How do you grip a protein surface made largely of loops and crowded with aspartates? Its carboxylates and exposed backbone groups are comfortable in water, so a binder has to replace whatever hydrogen bonds it strips away, and there are only a few nonpolar side chains to bury in return. That is the problem posed by this site on a DUF3293 domain-containing protein from Streptomycetaceae.

The target sequence, which may be one domain of the protein, is: MSFDLYVWHEPMPITVDRALLVCQSLADGDDTVVQPDPRNLALLDDLLVGFPDPDDPDDDEIDGLAWSVSPDANEHRLILCVGWSRADDFSRAVFALAQKHGLTCFDPQRNEVHNPSTS

The starting design is a helical minibinder of 92 residues: MEDLKKFIYNLILRGFIDLDELEKIFGDPKVFRRVMYKVQAKAKKKGLSKEEVFELFVEELRKRIKGMSEEEAIELLYNLKDGIIEYKRKNQ

All structures and changes in binding described here are computed predictions, and none has been checked by measurement.

The binder starts with helix 2 lying across the target stretch from D53 to S70. Binder R33, R34, K38, K44 and K45 face carboxylates or backbone groups, while binder Y37 sits among target P57, I62, L65, W67 and V69. From helix 3, binder R64 pairs with target D59, and helix 1 reaches the target's N-terminus.

The first mutant is A41Q, and its predicted affinity is higher than that of the starting design. The alanine, on helix 2, only grazes target S70. Glutamine packs against S70 and hydrogen bonds to target D53, S70 and the backbone of P54 and D56. Its amide can both donate and accept hydrogen bonds, and it probably helps by reaching polar groups that a methyl leaves unpartnered. This mutant becomes the working design.

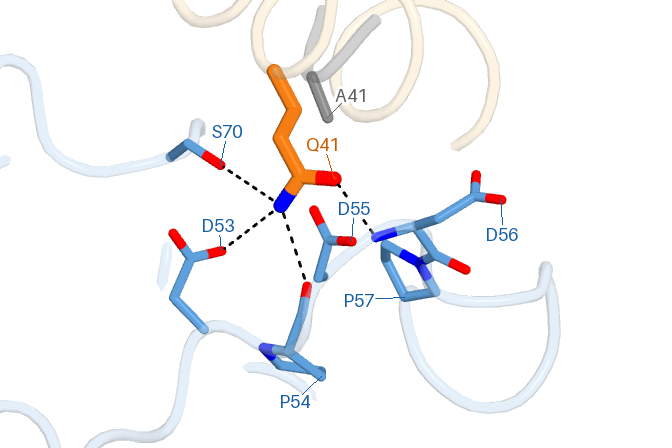
A41Q is shown with the old side chain in gray, the new one in orange, and target D53 to P57 and S70 in blue. These views use one predicted model apiece and draw its polar contacts as dashes; the text follows the consensus of the predictions, so the two can differ.

With R14E/L19H/R34G, computed binding goes down sharply. R14 and L19, on helix 1, make only glancing contact, but R34 lies against target D59 and I62 and forms a salt bridge with D63. The mutant cannot be placed reliably on the target. Removing two positive charges and adding a negative one plausibly suits this acidic surface poorly, though no single mutation can be blamed.

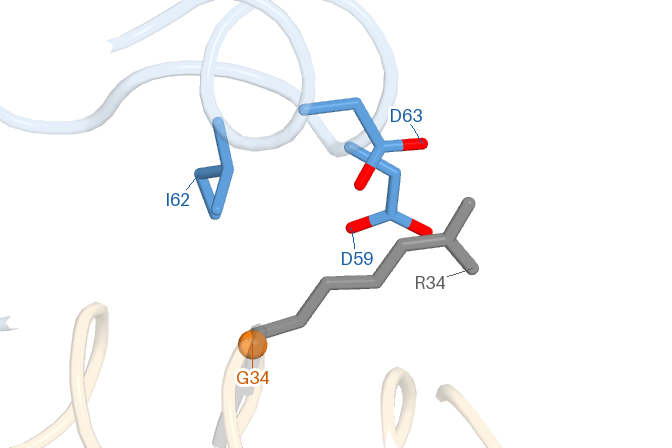
Binder R34G is shown beside target D59, I62 and D63.

L19M/R33V/Y37H is expected to be a much weaker binder. In the working design, R33 hydrogen bonds to the backbone of target I62, D63, L65 and W67, while Y37 combines extensive packing with a hydrogen bond to target D53. No dependable binding mode emerges for the mutant. Valine has no side-chain donor and histidine offers a smaller ring, which seem likelier causes than the swap at peripheral L19.

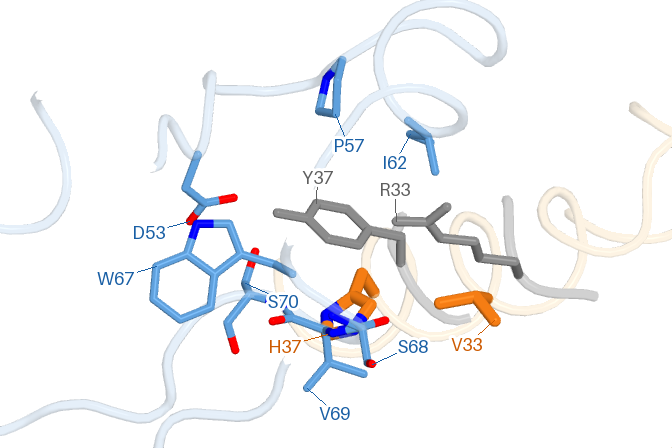
Y37H and R33V are laid onto the working design's pose, near target D53, P57, I62 and W67 to S70.

L19Y alone is predicted to be tolerated, with binding about unchanged. Leucine brushes target S68, and tyrosine brushes S68 and M1, so the larger ring adds little. Binder R33 loses its hydrogen bond to the backbone of target D63, apparently at little cost. The working design keeps its leucine.

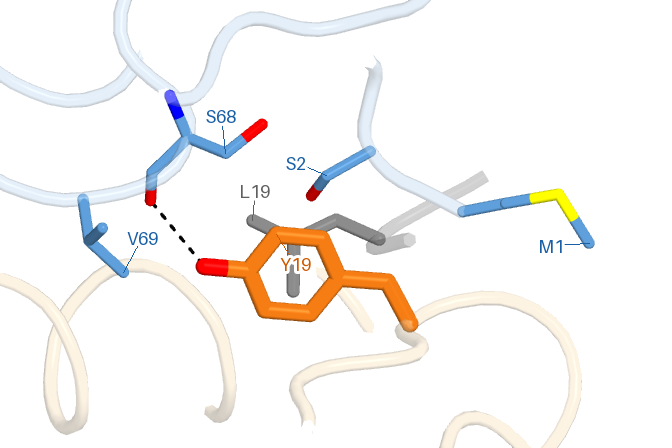
Binder L19Y appears with target M1, S2, S68 and V69.

For E21Y/Q41N/K45Y, the modelled interface deteriorates badly. E21 gives up a hydrogen bond to the backbone of target M1, K45 gives up a salt bridge to target D55, and neither tyrosine finds a lasting partner. Asparagine, one methylene shorter than glutamine, keeps only the hydrogen bond to target S70, suggesting that reach matters here. The links from binder K44 to target D72 and binder R33 to target D63 also disappear, so the damage may have several sources.

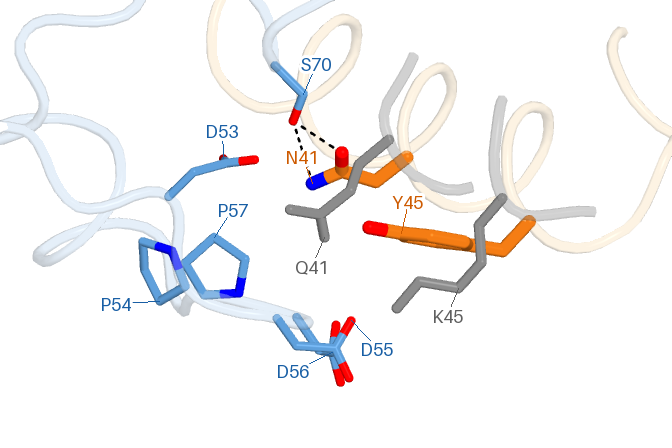
Q41N and K45Y are drawn with target D53 to P57 and S70.

R34K/Q40W/Q41N is predicted to be highly damaging. The original Q40 rests on target V69 and hydrogen bonds to the backbone of S70. Tryptophan puts a bulky ring in place of that amide, while the other mutations shorten residue 41 and alter the cation facing target D63. Net charge is unchanged, so shape and hydrogen bonding are the suspects, but the mutant's placement is too uncertain to say more.

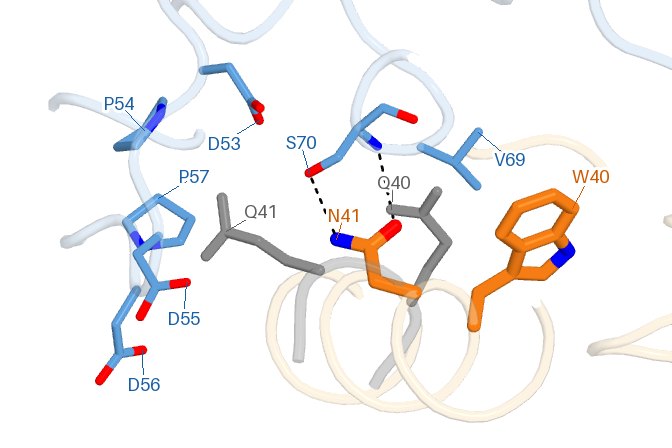
Q41N and Q40W are shown near target D53 to P57, V69 and S70.

Next is I17Q/K44H/K45Y, whose predicted affinity is far lower. In the working design, I17 has a backbone hydrogen bond with target S2, and the two lysines form salt bridges with target D72 and D55, respectively. The mutant has no well-defined bound position. Tyrosine is neutral and histidine mostly so, which makes the loss of both charge pairs a reasonable explanation.

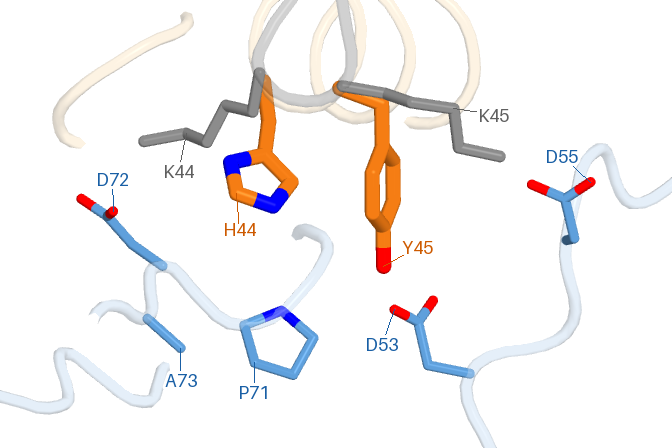
K45Y and K44H are overlaid on the working design's pose, with target D53, D55 and P71 to A73.

D18W/R34Y/R64E sends computed binding steeply down. Beforehand, D18 touches target M1, R34 pairs with target D63, and R64 pairs with target D59. There is no trustworthy complex to inspect afterwards, but both cations are gone, and a glutamate at binder position 64 would probably repel the aspartate it faces. The tryptophan's share cannot be separated out.

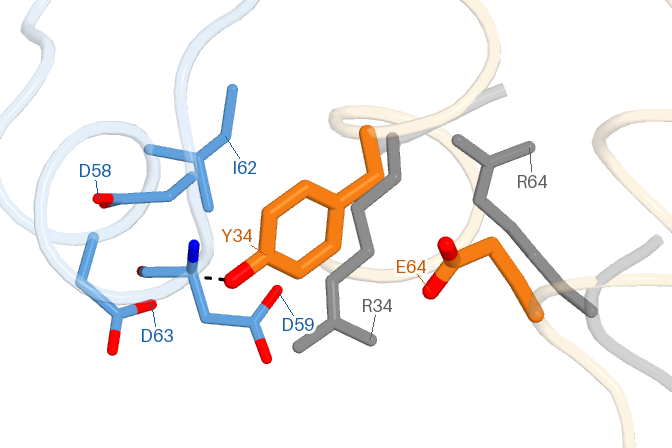
R34Y and R64E appear alongside target D58, D59, I62 and D63.

With D18I/Y37I/Q40Y, the modelled interface deteriorates greatly. Y37 contacts target D53, P57, I62, L65 and W67 through S70, whereas isoleucine reaches only I62. Binder Y40 still packs against target V69 but lacks the glutamine's hydrogen bond, and binder I18 just skims target M1. Binder R33 and Q41 lose hydrogen bonds too. New contacts from binder F16 to target V69 and binder I17 to target M1 do not compensate. A short, branched side chain probably cannot fill the space around position 37, although that mutation is not isolated.

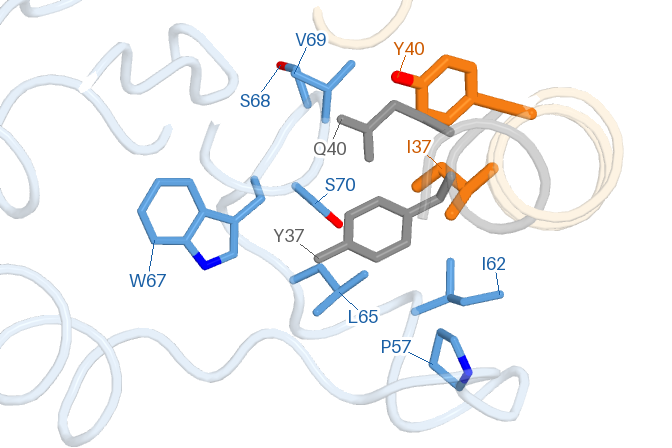
Y37I and Q40Y are shown among target P57, I62, L65 and W67 to S70.

Predicted affinity for D18F/R33Y/K38Y is much lower. Besides changing the residue next to target M1, this removes the R33 group that bonds to target backbone and the K38 amine that pairs with target D56. The mutant does not settle convincingly on the site. Stiff, neutral rings are presumably poor substitutes for flexible cations reaching into a loop.

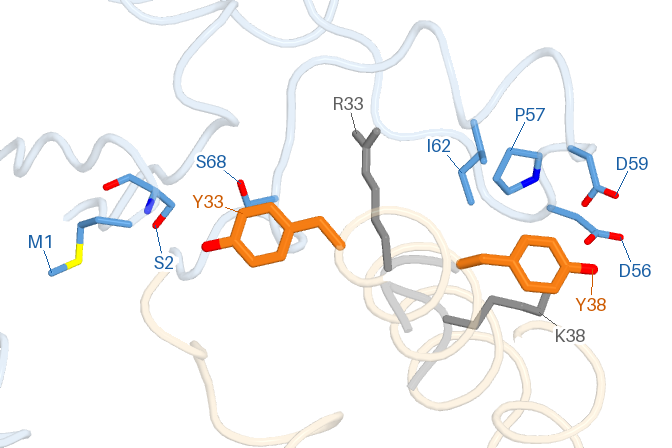
R33Y and K38Y are drawn with target residues including D56, P57, D59, I62 and S68.

The single mutant L77A is expected to be a weaker binder. This position is on helix 4, and neither leucine nor alanine has a persistent target contact. Binder R33 loses its bond to target D63, but that also happens in the tolerated L19Y, so the contacts do not explain the result. The leucine may support the binder's own fold.

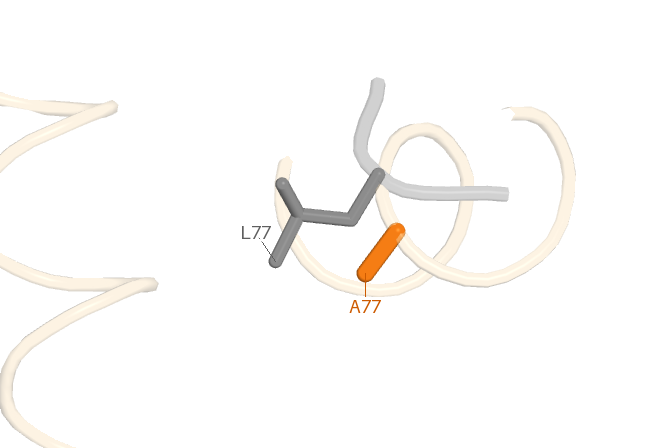
Binder L77A is shown with no target residue close enough to draw.

D18P/R34E/Y37L is predicted to be severely damaging. The original residues contact target M1, the D59 to D63 helix and the nonpolar patch around L65, respectively, and the mutant yields no credible bound arrangement. Glutamate would face like charges, leucine lacks the tyrosine's ring and hydroxyl, and proline constrains the backbone. Any of these could contribute.

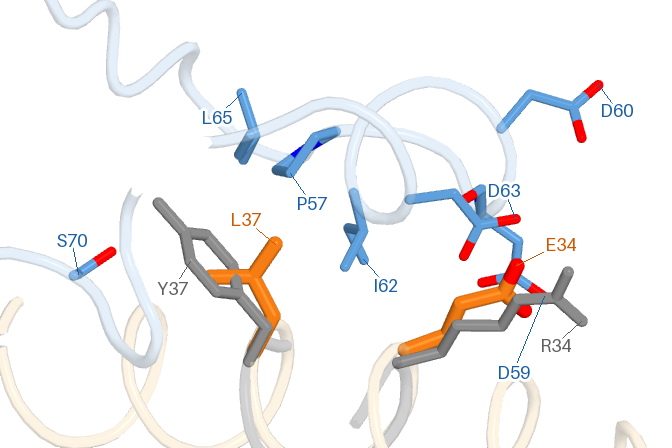
Y37L and R34E are superimposed on the working design's pose, near target P57, D59, I62, D63, L65 and S70.

With K38S, computed binding goes down a long way. Lysine does three jobs here: it forms a salt bridge with target D56, hydrogen bonds to the backbone of P57 and packs against I62. Serine manages only a faint contact with D56, and the bond from binder R33 to target D63 also goes. As a single mutation, this is direct evidence for K38, probably because both its length and its charge fit the loop.

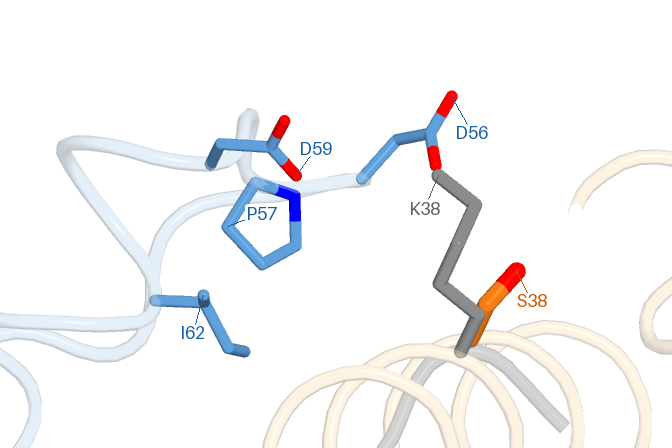
Binder K38S is shown with target D56, P57, D59 and I62.

K30H is expected to be a far weaker binder. The lysine, on helix 2, hardly touches target D63, yet the histidine mutant cannot be positioned with any certainty. Direct contacts do not account for so large an effect. Longer-range attraction to the acidic surface is one possibility. The working design still carries only A41Q.

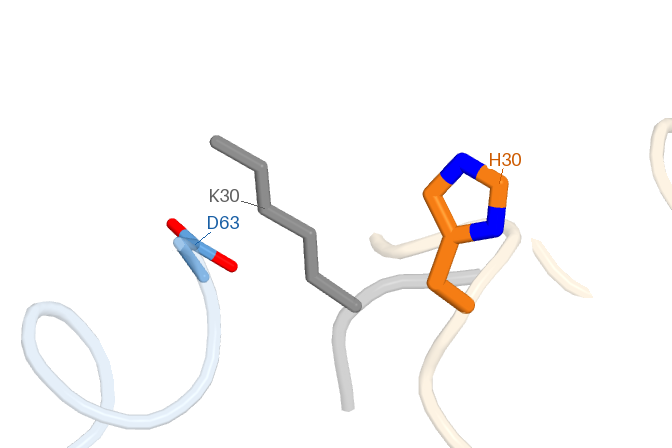
Binder K30H is drawn next to target D63.

F16A/I17K/K88R is predicted to be advantageous. On helix 1, F16 only grazes target S2, while the smaller alanine packs against target C81. Position 17 loses its backbone hydrogen bond with target S2, and the new lysine has no stable partner in this model. Position 88, on helix 4, has none before or after. Binder D18, R33 and Y37 also lose contacts with target M1, D63 and S68, respectively, so the contacts give no clear reason for the gain. Helix 1 may sit better, or the added positive charge may help. All three mutations join the working design.

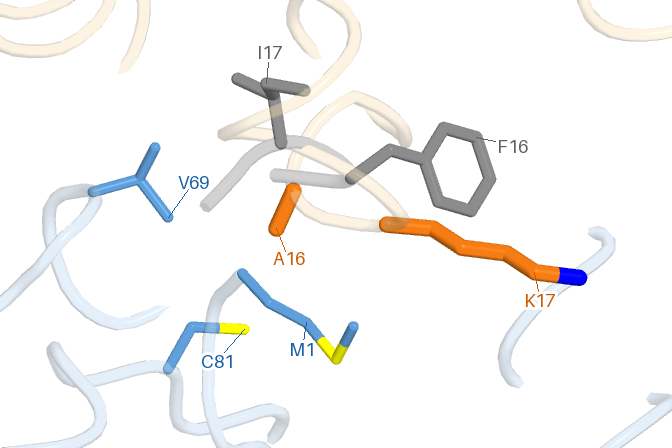
F16A and I17K appear with target M1, V69 and C81.

With L19Y/R33K/K45R, the modelled interface improves. L19 now packs against target S68, and tyrosine extends that contact to V69. Lysine at position 33 keeps the packing on target I62 and the hydrogen bonds to the backbone of I62 and L65, but drops the one to W67. K45, which at this stage pairs with target D53, becomes an arginine that bridges both D53 and D55 and bonds to the D53 backbone. Binder R34 loses its packing against target I62.

The broad guanidinium of R45 looks well suited to two neighboring carboxylates, but it cannot be given sole credit. Tyrosine at binder position 19 made no real difference earlier and may matter more beside the altered helix 1. The whole set is carried forward.

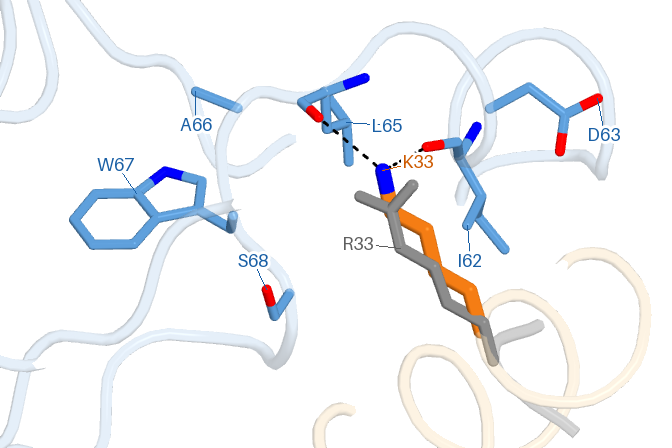
Binder R33K is shown with target I62, D63 and L65 to S68.

For E21L, predicted affinity is far lower. In the current working design E21 has no lasting target contact, and leucine makes none either, but the binder shifts on the target. Helix 1 loses the packing of R14 on target G29, the salt bridge that K17 now makes with target D28, and the packing of Y19 on target S68. Binder Q41 gains a hydrogen bond to target S70, which is not enough. The effect seems indirect, perhaps through the seating of helix 1, and the mutation is dropped.

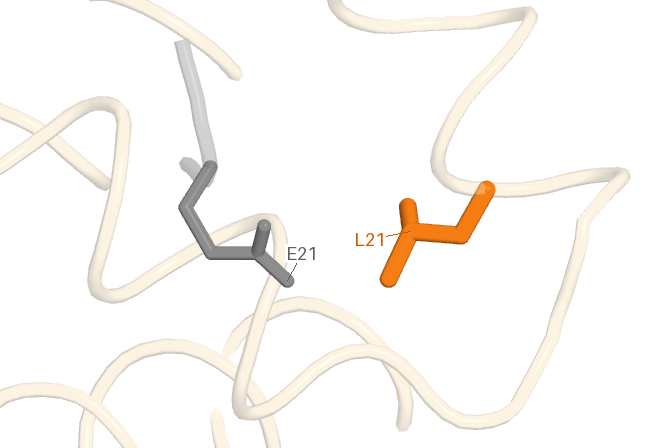
E21L is shown with the old binder laid onto the new pose and no target residue near enough to draw.

The best design overall is therefore F16A/I17K/L19Y/R33K/A41Q/K45R/K88R. Its interface is modelled with confidence, and it is expected to be a much stronger binder than the starting design.

Its sequence is: MEDLKKFIYNLILRGAKDYDELEKIFGDPKVFKRVMYKVQQKAKRKGLSKEEVFELFVEELRKRIKGMSEEEAIELLYNLKDGIIEYRRKNQ

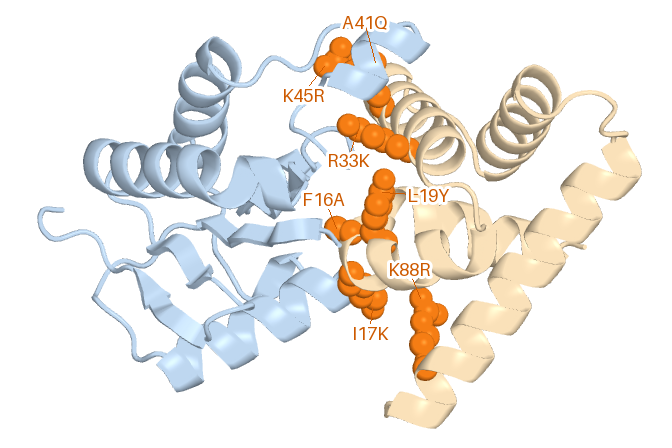
The final complex has the target in pale blue and the binder in pale orange, with side chains that differ from the start as orange spheres.

For this target, the predictions favor a helix 2 that surrounds one well-packed aromatic residue with long polar and cationic side chains. Binder Y37 covers the nonpolar patch and hydrogen bonds to target D53. Glutamine at binder position 41 reaches into the acidic loop, and lysine at 38 engages target D56, both choices being supported by single mutations. Evidence from combined mutations favors binder Q40 against target V69 and S70, and binder R34, K44, R45 and R64 opposite target D63, D72, D53/D55 and D59, respectively. Binder position 33 can reach the target backbone with either lysine or arginine. Helix 1 accepts a small residue at 16, lysine at 17 and tyrosine at 19.

The predictions disfavor replacing the interface cations with neutral or acidic residues, or shortening the side chains at binder positions 37, 38 and 41. They also favor keeping binder E21, K30 and L77, where single mutations lower computed binding even though these residues have little or no contact with the target.